The starting design is an antibody Fv directed at a Holliday junction DNA helicase RuvB C-terminal domain-containing protein from Hyphomicrobiales, possibly a single domain of it.

Target: MDLIRLDRRYLLLIAETFLGGPVGIETIAAALSEPRDAIEDIVEPYLLQQGFIQRTARGRILTEKAWSHLGLAAPASTSIQKRTQLY

Starting design: VH: QVQLVQSGAEVKKPGSSVKVSCKASGYDFNYNDISWVRQAPGQGLEYLGIIILLYDAANYNEKFKGRVTITADKSTSTAYMELSSLRSEDTAVYYCARVPSIWSTDPDDDFVWGQGTMVTVSS VL: DVVMTQSPLSLPVTLGQPASISCRSSQSLSDDYYVADLYWFQQRPGQSPRRLIYKISNRSSGVPDRFSGSGSGTDFTLKISRVEAEDVGVYYCMQEYDGHFTFGQGTKLEIK

Folding the sequences together gives this model.
């Protein structure tokens, strides 16, 4: 059983499984086994306010601040600026 | 030059499956998403799903009740859409499209569409 | 589920006259919880769709400036200031949300 708080589970999911995003809210909710409304209305407002995530039309992405907060290195080709320019 | 080339027209019987290929060239396939859209004769555009190549995951329009499967082969830069349990109402032109980056401010970063693949489902 | 509703569905226009196509979204594109993009596509007979407008009002490269997009909230409009013969086709609004595309029904533009 994972005892980590839901907001930290959220950030780790995007960081490790989705390589920092973008990833859609339905995919996030399914992967966390949580209702979409709980993620969107309870978890995400704090993370947005703290500058850990951004919501885009393609889904949610982690910011550089989130990678630093988690103590993880972003994959070498996946910095926030570099990832936004990969498309 | 960005280009998507689709497989040729198919005639299928009800109950069978079809797999349409979409070969991409002229860009980095691994970092771009591919969407699939269809158009029944005389009808509008209908979204089927998208594959996000970065982490090899697909999302689907719920309307198709798990009948659609979208995959990709990165070694050949080819995306695939398979539609199973075909019905006559699945008769349509099927398009693949490379979708633009949402962060791009370049008006040249645009949708690039395949030429379309006609799938006819008839007894 | 988001629904995109276009009007009119059929639009006969005299050459050289303006045309206007409306698109309404069932959910606002601009509130704190809902982040989406709005596009306009043109499909000429027998061709693949072509993007005209992205992010509500930005023209794609090569699109004549007689095409303009506007709107906010739930209501969006594509305008053609002077319709030309090459503008015949079907026009679709499309919302992108969370990687999913939702098309309007299409508006068939014809020269009368």
């Amino acid at each position: 059983m994972d005892l980590i708080r839901l907001d930290r589970r959220y950030l780790l999911l995007i960081a490790e499984t989705f390589l920092g995003g973008p990833v859609g809210i339905e995919t996030i909710a399914a992967a966390l086994s949580e209702p979409r409304d709980a993620i969107e209305d309870i978890v995400e407002p704090y993370l947005l306010q703290q500058g850990f995530i951004q919501r885009t039309a393609r889904g949610r992405i982690l910011t550089e601040k989130a990678w630093s907060h988690l103590g993880l290195a972003a994959p070498a080709s996946t910095s926030i600026q570099k990832r936004t320019q990969l498309y | 030059q960005v280009q998507l080339v689709q497989s040729g027209a198919e005639v299928k019987k009800p109950g069978s499956s079809v797999k349409v290929s979409c070969k991409a060239s002229g860009y980095d396939f691994n970092y771009n998403d591919i969407s699939w859209v269809r158009q029944a004769p005389g009808q509008g555009l209908e979204y089927l799903g998208i594959i996000i190549l970065l982490y090899d995951a697909a999302n689907y329009n719920e309307k198709f009740k798990g009948r659609v499967t979208i995959t990709a082969d990165k070694s050949t830069s080819t995306a695939y859409m398979e539609l199973s349990s075909l019905r006559s109402e699945d008769t349509a032109v099927y398009y693949c499209a490379r979708v633009p980056s949402i962060w791009s401010t370049d008006p040249d970063d645009d949708f690039v569409w395949g030429q379309g693949t006609m799938v006819t489902v008839s007894s | 589920d988001v629904v995109m509703t276009q009007s009119p569905l059929s639009l006969p226009v005299t050459l050289g006259q303006p045309a206007s196509i409306s698109c309404r979204s069932s959910q606002s594109l601009s509130d704190d919880y809902y982040v989406a993009d709005l596009y306009w596509f043109q499909q000429r007979p027998g061709q693949s769709p072509r993007r005209l407008i992205y992010k509500i009002s930005n023209r794609s490269s090569g699109v004549p400036d007689r095409f303009s997009g506007s709107g906010s909230g739930t209501d969006f409009t594509l305008k053609i200031s002077r319709v030309e013969a090459e503008d015949v086709g079907v026009y679709y609004c499309m919302q992108e949300y969370d990687g999913h595309f939702t098309f309007g029904q299409g508006t068939k533009l014809e020269i009368k």

All structures and effects here are computed predictions, and none has been confirmed by experiment. Numbering is sequential along each chain, and binder residues are labelled heavy or light.

The Fv sits around the target loop containing A57 and R58. Heavy D33 and light E96 form salt bridges with target R58, and the backbone of heavy P100 hydrogen-bonds to it. Light D98 and G99 make backbone hydrogen bonds with target A57, while heavy Y55 and W103 rest against a largely nonpolar surface around target P22. Each trial mutates the best design so far, called the parent.

## Trial 1: heavy 55 and 102

Heavy Y55->D/I102->L replaces a CDR-H2 tyrosine that covers target F18, P22 and V23 and hydrogen-bonds to the P22 backbone, along with a CDR-H3 isoleucine lying against target T56 and R58. The variant underperforms in silico and is dropped. Its placement is uncertain. Aspartate has neither the ring nor a hydrogen-bond donor, which may matter, but either mutation could be responsible.

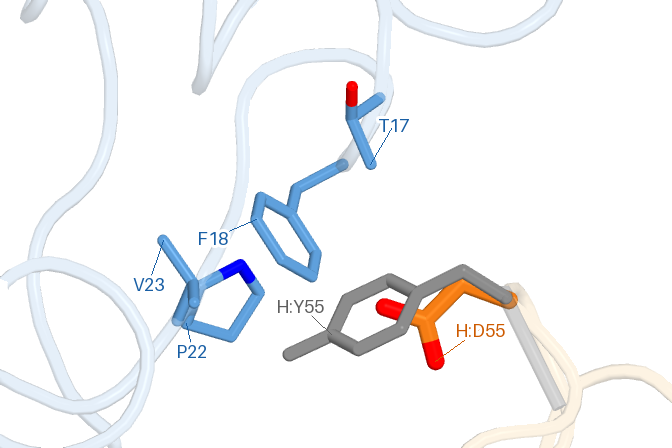
Heavy Y55->D is overlaid on the parent pose near target F18, P22 and V23, with the old side chain gray, the new one orange and target residues blue. Dashes in these pictures mark polar contacts in a single prediction; only those that persist from model to model count as bonds in the text.

## Trial 2: heavy 55 and light 96

Heavy Y55->N/light E96->K changes the same tyrosine and the CDR-L3 glutamate paired with target R58. The predicted effect is strongly negative, and the parent stays. No reliable pose emerges. Lysine would put a positive charge beside the arginine, a plausible cause that this pair alone cannot establish.

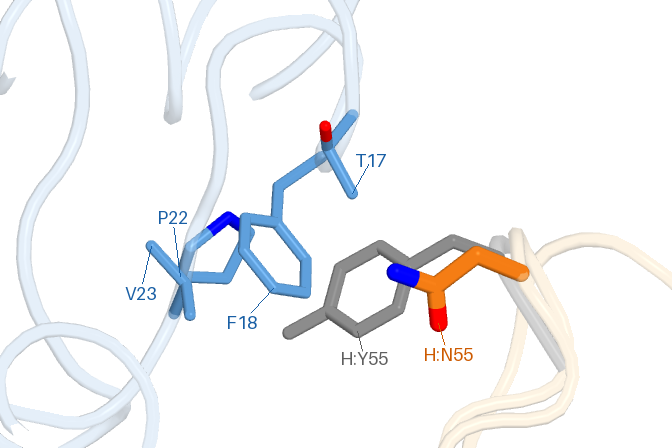
Heavy Y55->N is overlaid on the parent pose beside target F18, P22 and V23.

## Trial 3: heavy 30 and 31

Heavy N30->D/Y31->S alters two CDR-H1 residues with no stable hold on the target. The pair is predicted to be tolerated, without gain, and is not kept. The serine only grazes target S79, consistent with a peripheral position.

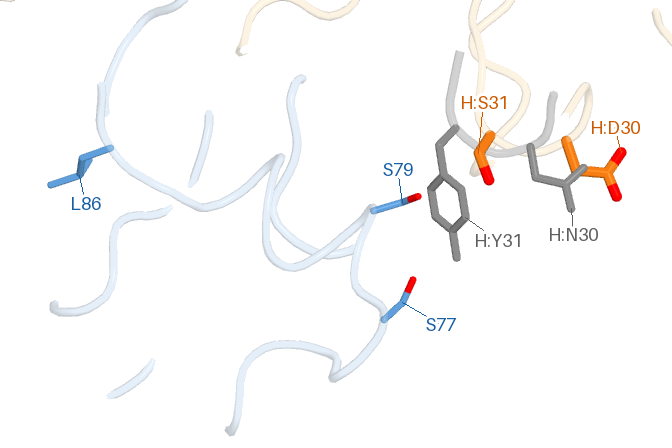
Heavy N30->D/Y31->S appears with target S77, S79 and L86.

## Trial 4: light 98

Light D98->K replaces an aspartate that lies against target G24 and I25, hydrogen-bonds to the I25 and A57 backbones, and forms a salt bridge with R60. The mutation is predicted to weaken binding greatly and is rejected. The variant cannot be placed with confidence. Lysine probably repels target R60, and its side chain cannot accept a hydrogen bond from the I25 backbone.

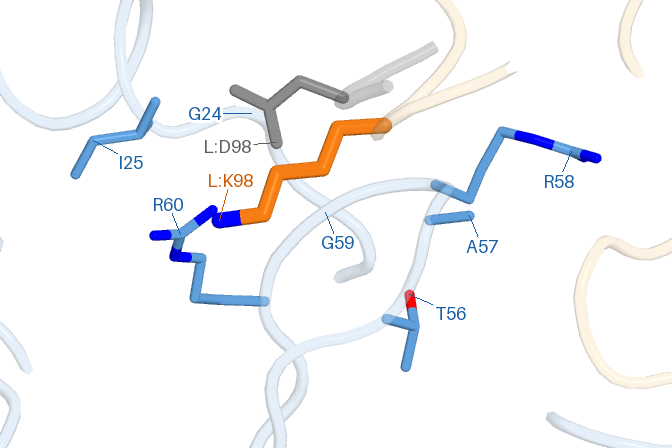
Light D98->K is overlaid on the parent pose among target G24, I25, A57 and R60.

## Trial 5: heavy 103 and light 96

Heavy W103->V/light E96->D shrinks the tryptophan touching target P22, I61 and Y87 and shortens the acid paired with target R58. This combination is expected to hurt badly, so the parent stands. The new contacts are unresolved. Valine may leave nonpolar surface uncovered, and aspartate may fall short of the arginine.

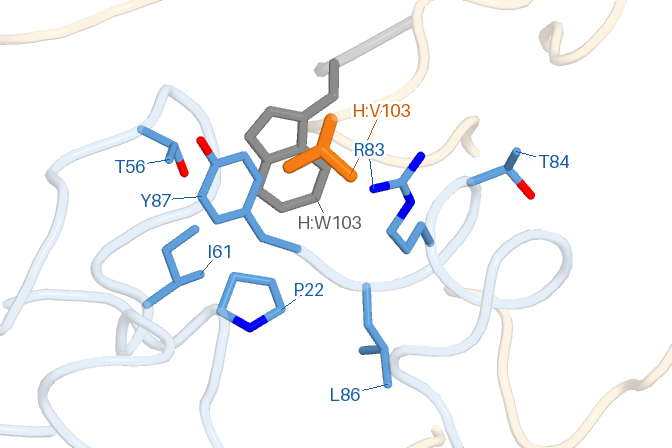
Heavy W103->V is shown with target P22, I61 and Y87.

## Trial 6: heavy 55 and light 32

Heavy Y55->F/light D32->E removes the hydroxyl bonded to the target P22 backbone and lengthens a CDR-L1 acid that has no consistent contact. The variant underperforms by a wide margin in silico and is discarded. It has no dependable pose. Because phenylalanine retains the ring, the missing hydrogen bond is the likelier cause, although the light mutation cannot be excluded.

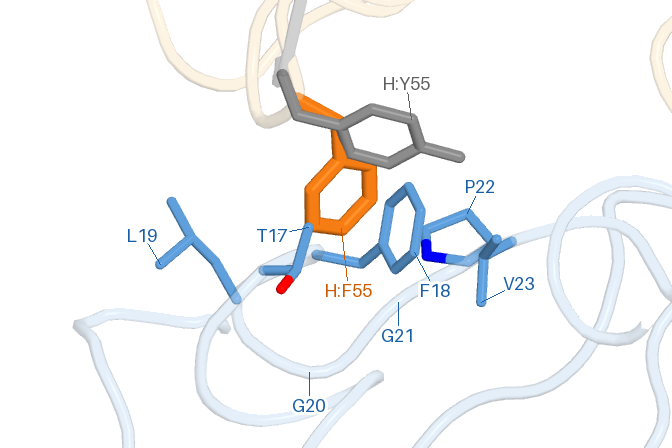
Heavy Y55->F appears beside target F18, P22 and V23.

## Trial 7: heavy 55

Heavy Y55->N, on its own, puts a small amide in place of the ring covering target F18, P22 and V23. It is predicted to strengthen binding, and the variant becomes the parent. The asparagine hydrogen-bonds to the backbones of both target F18 and P22 and still touches F18. Heavy I52 gains packing against target P22 and R58, as does heavy A57 against target F18.

A shorter hydrogen-bond donor seems to let CDR-H2 settle closer. The result also points to light E96->K as the damaging mutation in trial 2.

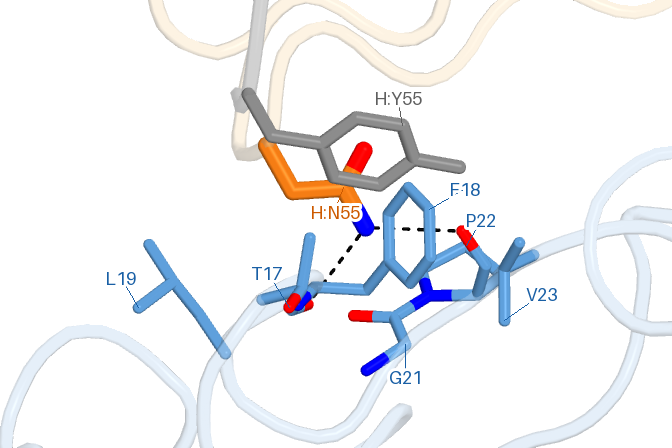
Heavy Y55->N is shown with target F18, G21, P22 and V23.

## Trial 8: heavy 31 and 55

Heavy Y31->D/N55->L replaces a tyrosine now touching target K82 and L86, together with the asparagine bonded to the target F18 and P22 backbones. The pair is predicted to be severely damaging and is not retained. Its pose is uncertain. Leucine is close to asparagine in size but cannot make those hydrogen bonds, and lost tyrosine packing may add to the cost.

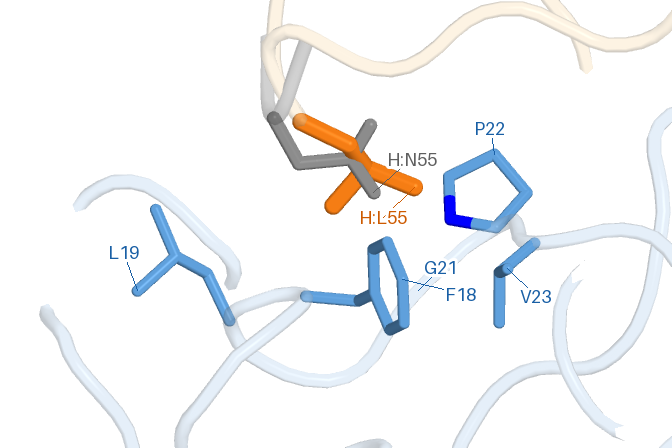
Heavy N55->L is overlaid on the parent pose near target F18 and P22.

## Trial 9: heavy 98

Heavy R98->K exchanges a CDR-H3 arginine that only brushes target Y87. The predicted effect is neutral, leaving the parent in place. Lysine makes no lasting target contact, but it preserves the charge and there was apparently little to lose.

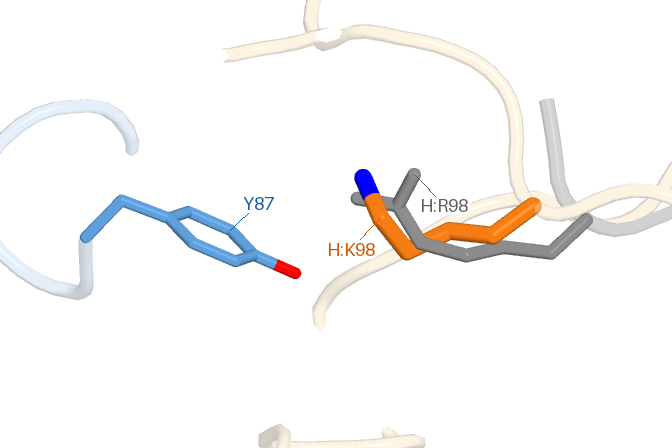
Heavy R98->K appears with target Y87.

## Trial 10: heavy 57

Heavy A57->E introduces an acid where alanine nestles against target F18 and V23. Binding is predicted to weaken sharply, and the alanine stays. No trustworthy pose is found. A long, charged side chain probably fits poorly against this nonpolar patch, where it would have to shed water.

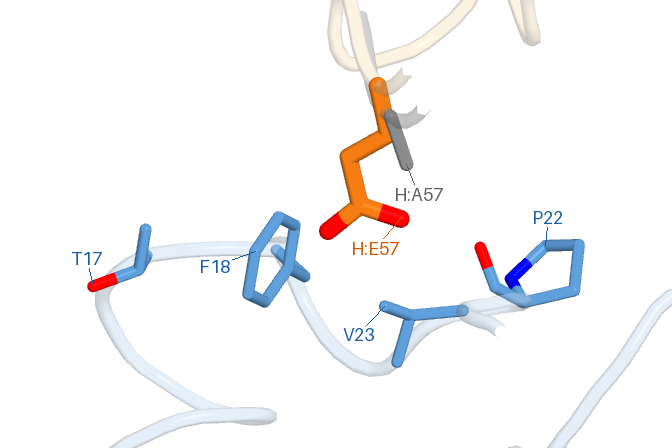
Heavy A57->E is overlaid on the parent pose beside target F18 and V23.

## Trial 11: light 33 and 100

Light Y33->S/H100->K changes a CDR-L1 tyrosine resting on target L48 and a CDR-L3 histidine skimming target E26. The variant outperforms the parent in silico, and both mutations are carried forward. Light S33 hydrogen-bonds through its backbone to target R55, while light K100 remains in marginal contact with target E26. The smaller residue may let the backbone approach, and lysine may add electrostatic attraction, but their shares cannot be separated.

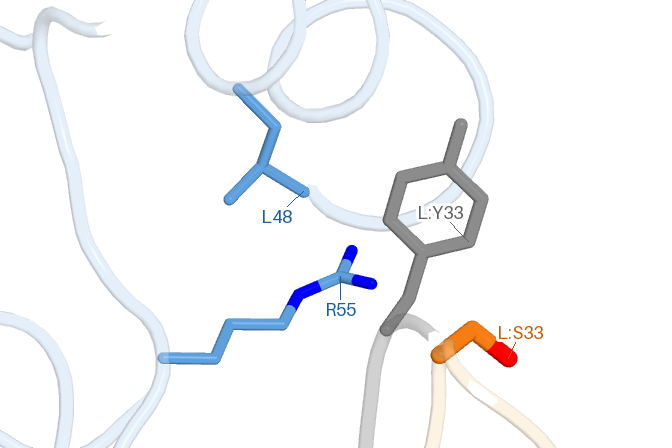
Light Y33->S is shown with target L48 and R55.

## Trial 12: heavy 102 and light 99

Heavy I102->R/light G99->S replaces the isoleucine against target T56 and R58 and the glycine whose backbone bonds to that of target A57. A large negative effect is predicted, and neither is kept. The complex is poorly defined. Arginine may repel target R58, and serine may crowd the close approach that glycine allows.

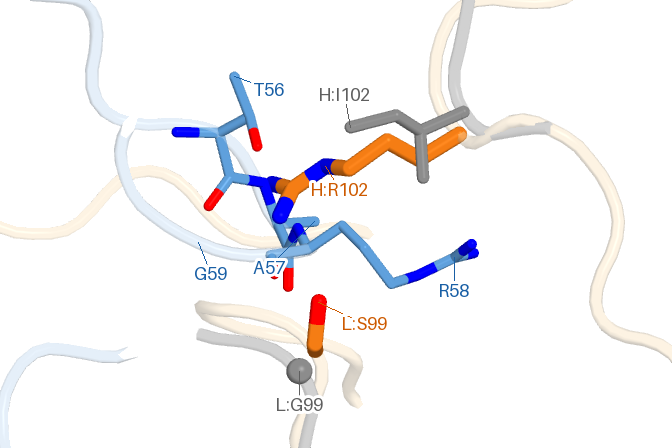
Heavy I102->R/light G99->S is overlaid on the parent pose around target T56, A57 and R58.

## Trial 13: light 96 and 98

Light E96->D/D98->N makes conservative changes to the acids paired with target R58 and R60, respectively. Together they are expected to hurt greatly, and the parent is unchanged. New contacts cannot be assigned reliably. One mutation shortens reach and the other removes charge, suggesting that at least one salt bridge has strict requirements.

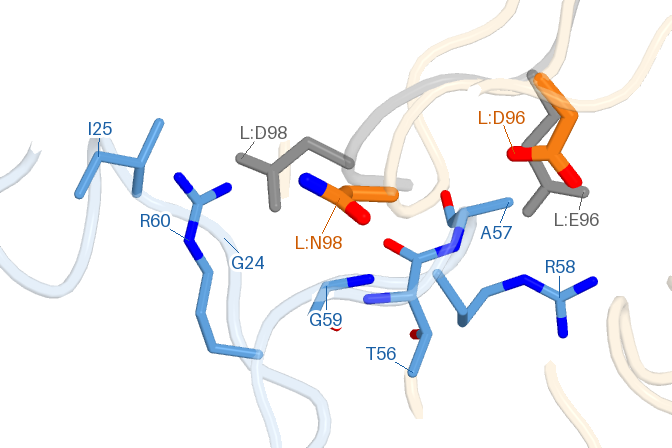
Light E96->D/D98->N is overlaid on the parent pose near target I25, A57, R58 and R60.

## Trial 14: heavy 103 and 111

Heavy W103->Y/F111->M changes the tryptophan, now against target I61, R83 and T84, and a phenylalanine with no regular target contact. The pair is predicted to be advantageous and enters the parent. Tyrosine lies against target Q81, methionine stays off the interface, and light E96 gains packing with target R58. A smaller aromatic ring may seat CDR-H3 better, although methionine could be acting indirectly.

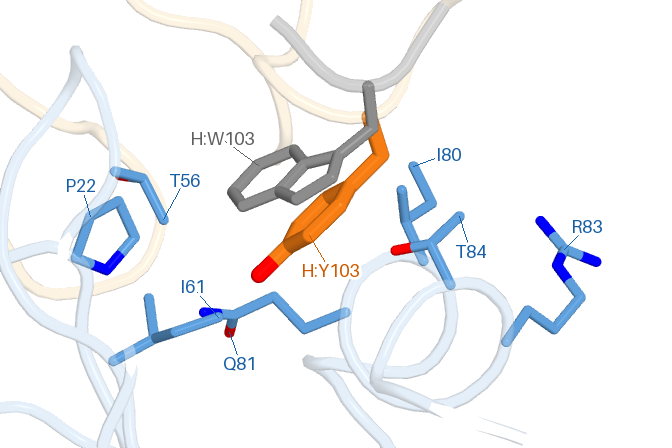
Heavy W103->Y appears among target I61, Q81, R83 and T84.

## Trial 15: heavy 31

Heavy Y31->S removes a ring that touches target S77 in this parent. The predicted effect is positive, and the mutation is kept. Serine makes no persistent contact, so the contacts do not explain the gain. The same mutation was neutral alongside heavy N30->D in trial 3, which suggests that its value depends on the surrounding sequence.

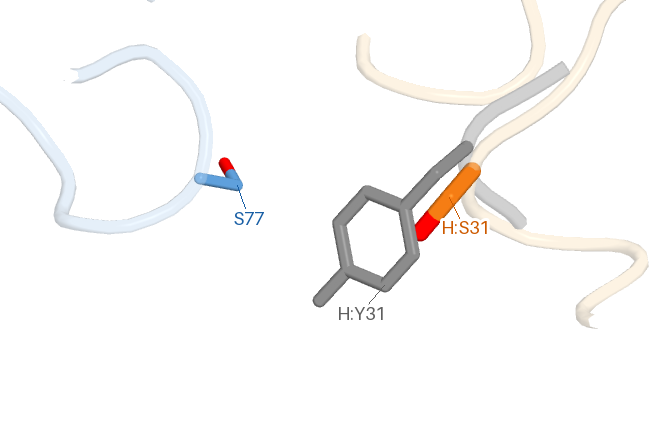
Heavy Y31->S is shown beside target S77.

## Trial 16: heavy 102 and 103

Heavy I102->Q/Y103->N puts amides at two CDR-H3 positions. In this parent the isoleucine contacts target P22, R58 and I61, while the tyrosine covers target G21, P22, I61, T78 and I80 and hydrogen-bonds to the G21 backbone. The variant underperforms markedly in silico and is dropped. Glutamine hydrogen-bonds to target T56, but asparagine finds no stable partner, and heavy I52 loses its packing against target R58. The new polar contact apparently cannot replace the lost nonpolar packing.

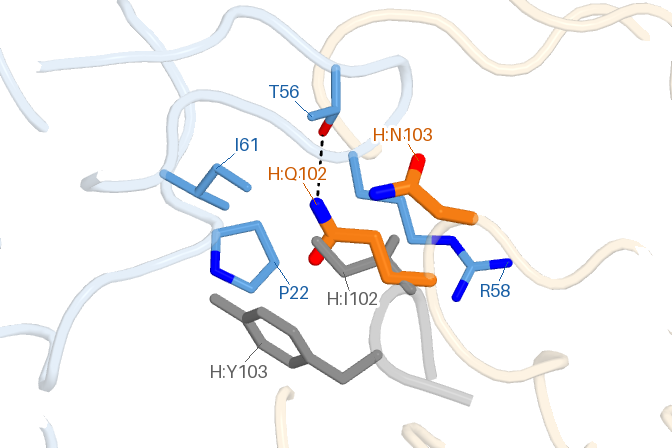
Heavy I102->Q/Y103->N appears with target P22, T56, R58 and I61, with the parent overlaid on the variant's pose.

## Trial 17: heavy 58

Heavy A58->H enlarges a CDR-H2 residue that scarcely reaches target T27. It is expected neither to help nor to hurt and is not adopted. Histidine's contact is equally faint, although heavy A57 regains packing with target V23. The position probably has room to spare.

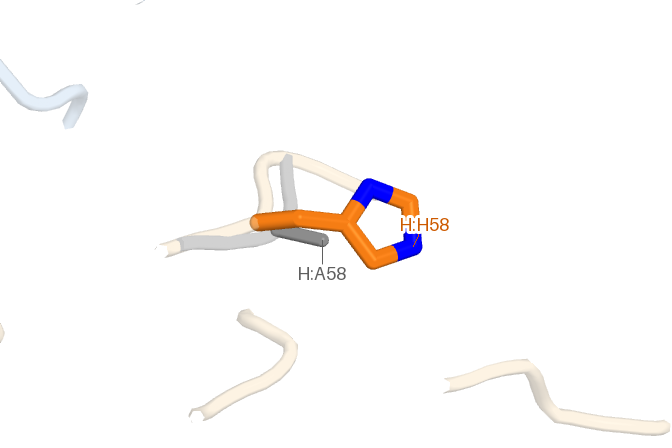
Heavy A58->H is shown with no target residue close enough to draw.

## Trial 18: heavy 55 and 104

Heavy N55->T/S104->G replaces the asparagine bonded to the target F18 and P22 backbones and a serine with no settled contact. The pair is predicted to be highly damaging, and the parent is retained. Threonine touches target F18 and L19 but makes neither hydrogen bond. Its short, branched side chain probably cannot position a donor as asparagine does, and glycine may also loosen CDR-H3.

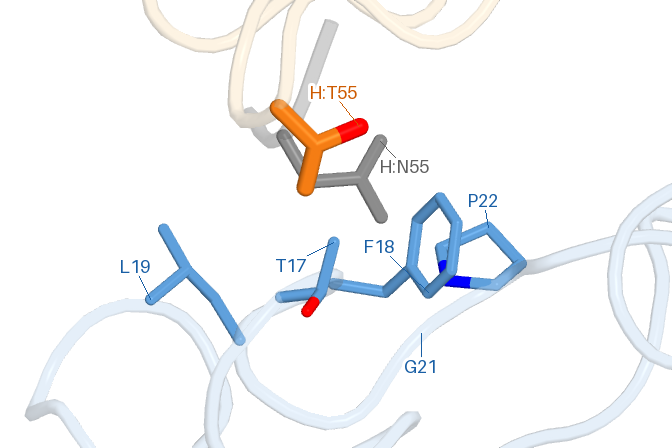
Heavy N55->T appears with target F18, L19 and P22.

## The final design and its interface

The best design is the one from trial 15, carrying heavy Y31->S/Y55->N/W103->Y/F111->M and light Y33->S/H100->K. It far outperforms the starting design in silico, and its interface is predicted with confidence.

Final design: VH: QVQLVQSGAEVKKPGSSVKVSCKASGYDFNSNDISWVRQAPGQGLEYLGIIILLNDAANYNEKFKGRVTITADKSTSTAYMELSSLRSEDTAVYYCARVPSIYSTDPDDDMVWGQGTMVTVSS VL: DVVMTQSPLSLPVTLGQPASISCRSSQSLSDDSYVADLYWFQQRPGQSPRRLIYKISNRSSGVPDRFSGSGSGTDFTLKISRVEAEDVGVYYCMQEYDGKFTFGQGTKLEIK

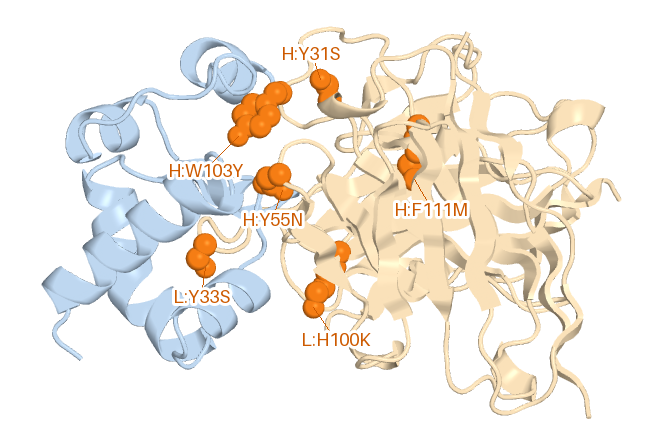
The whole final complex shows the target in pale blue, the binder in pale orange and side chains that differ from the start as orange spheres.

The predictions favor a binder that meets the target's arginines with acids: heavy D33 and light E96 for R58, and light D98 for R60. Backbone hydrogen bonds from heavy P100 to target R58, and from light D98 and G99 to target A57, hold the same region. Around it, light V35 touches target R55 and T56, light D37 touches target A57, and light Y97 hydrogen-bonds to target E40.

Near target F18 and P22, the preferred arrangement is a compact amide at heavy 55 that bonds to the exposed backbone, flanked by nonpolar heavy I52 and a small residue at heavy 57. The surface around target P22 and I61 appears to want an aliphatic side chain at heavy 102 and an aromatic one at heavy 103. At the rim, the favored design has serines at heavy 31 and light 33, while heavy 58 and 98 tolerate the substitutions tried.

The clearest predicted liabilities are a positive charge at light 98 or 96 and a bulky acid at heavy 57. With less certainty, the paired mutations also argue against shortening or neutralizing the CDR-L3 acids, enlarging light G99, losing the hydrogen bonds from heavy 55, or trading the packing at heavy 102 and 103 for small or polar side chains.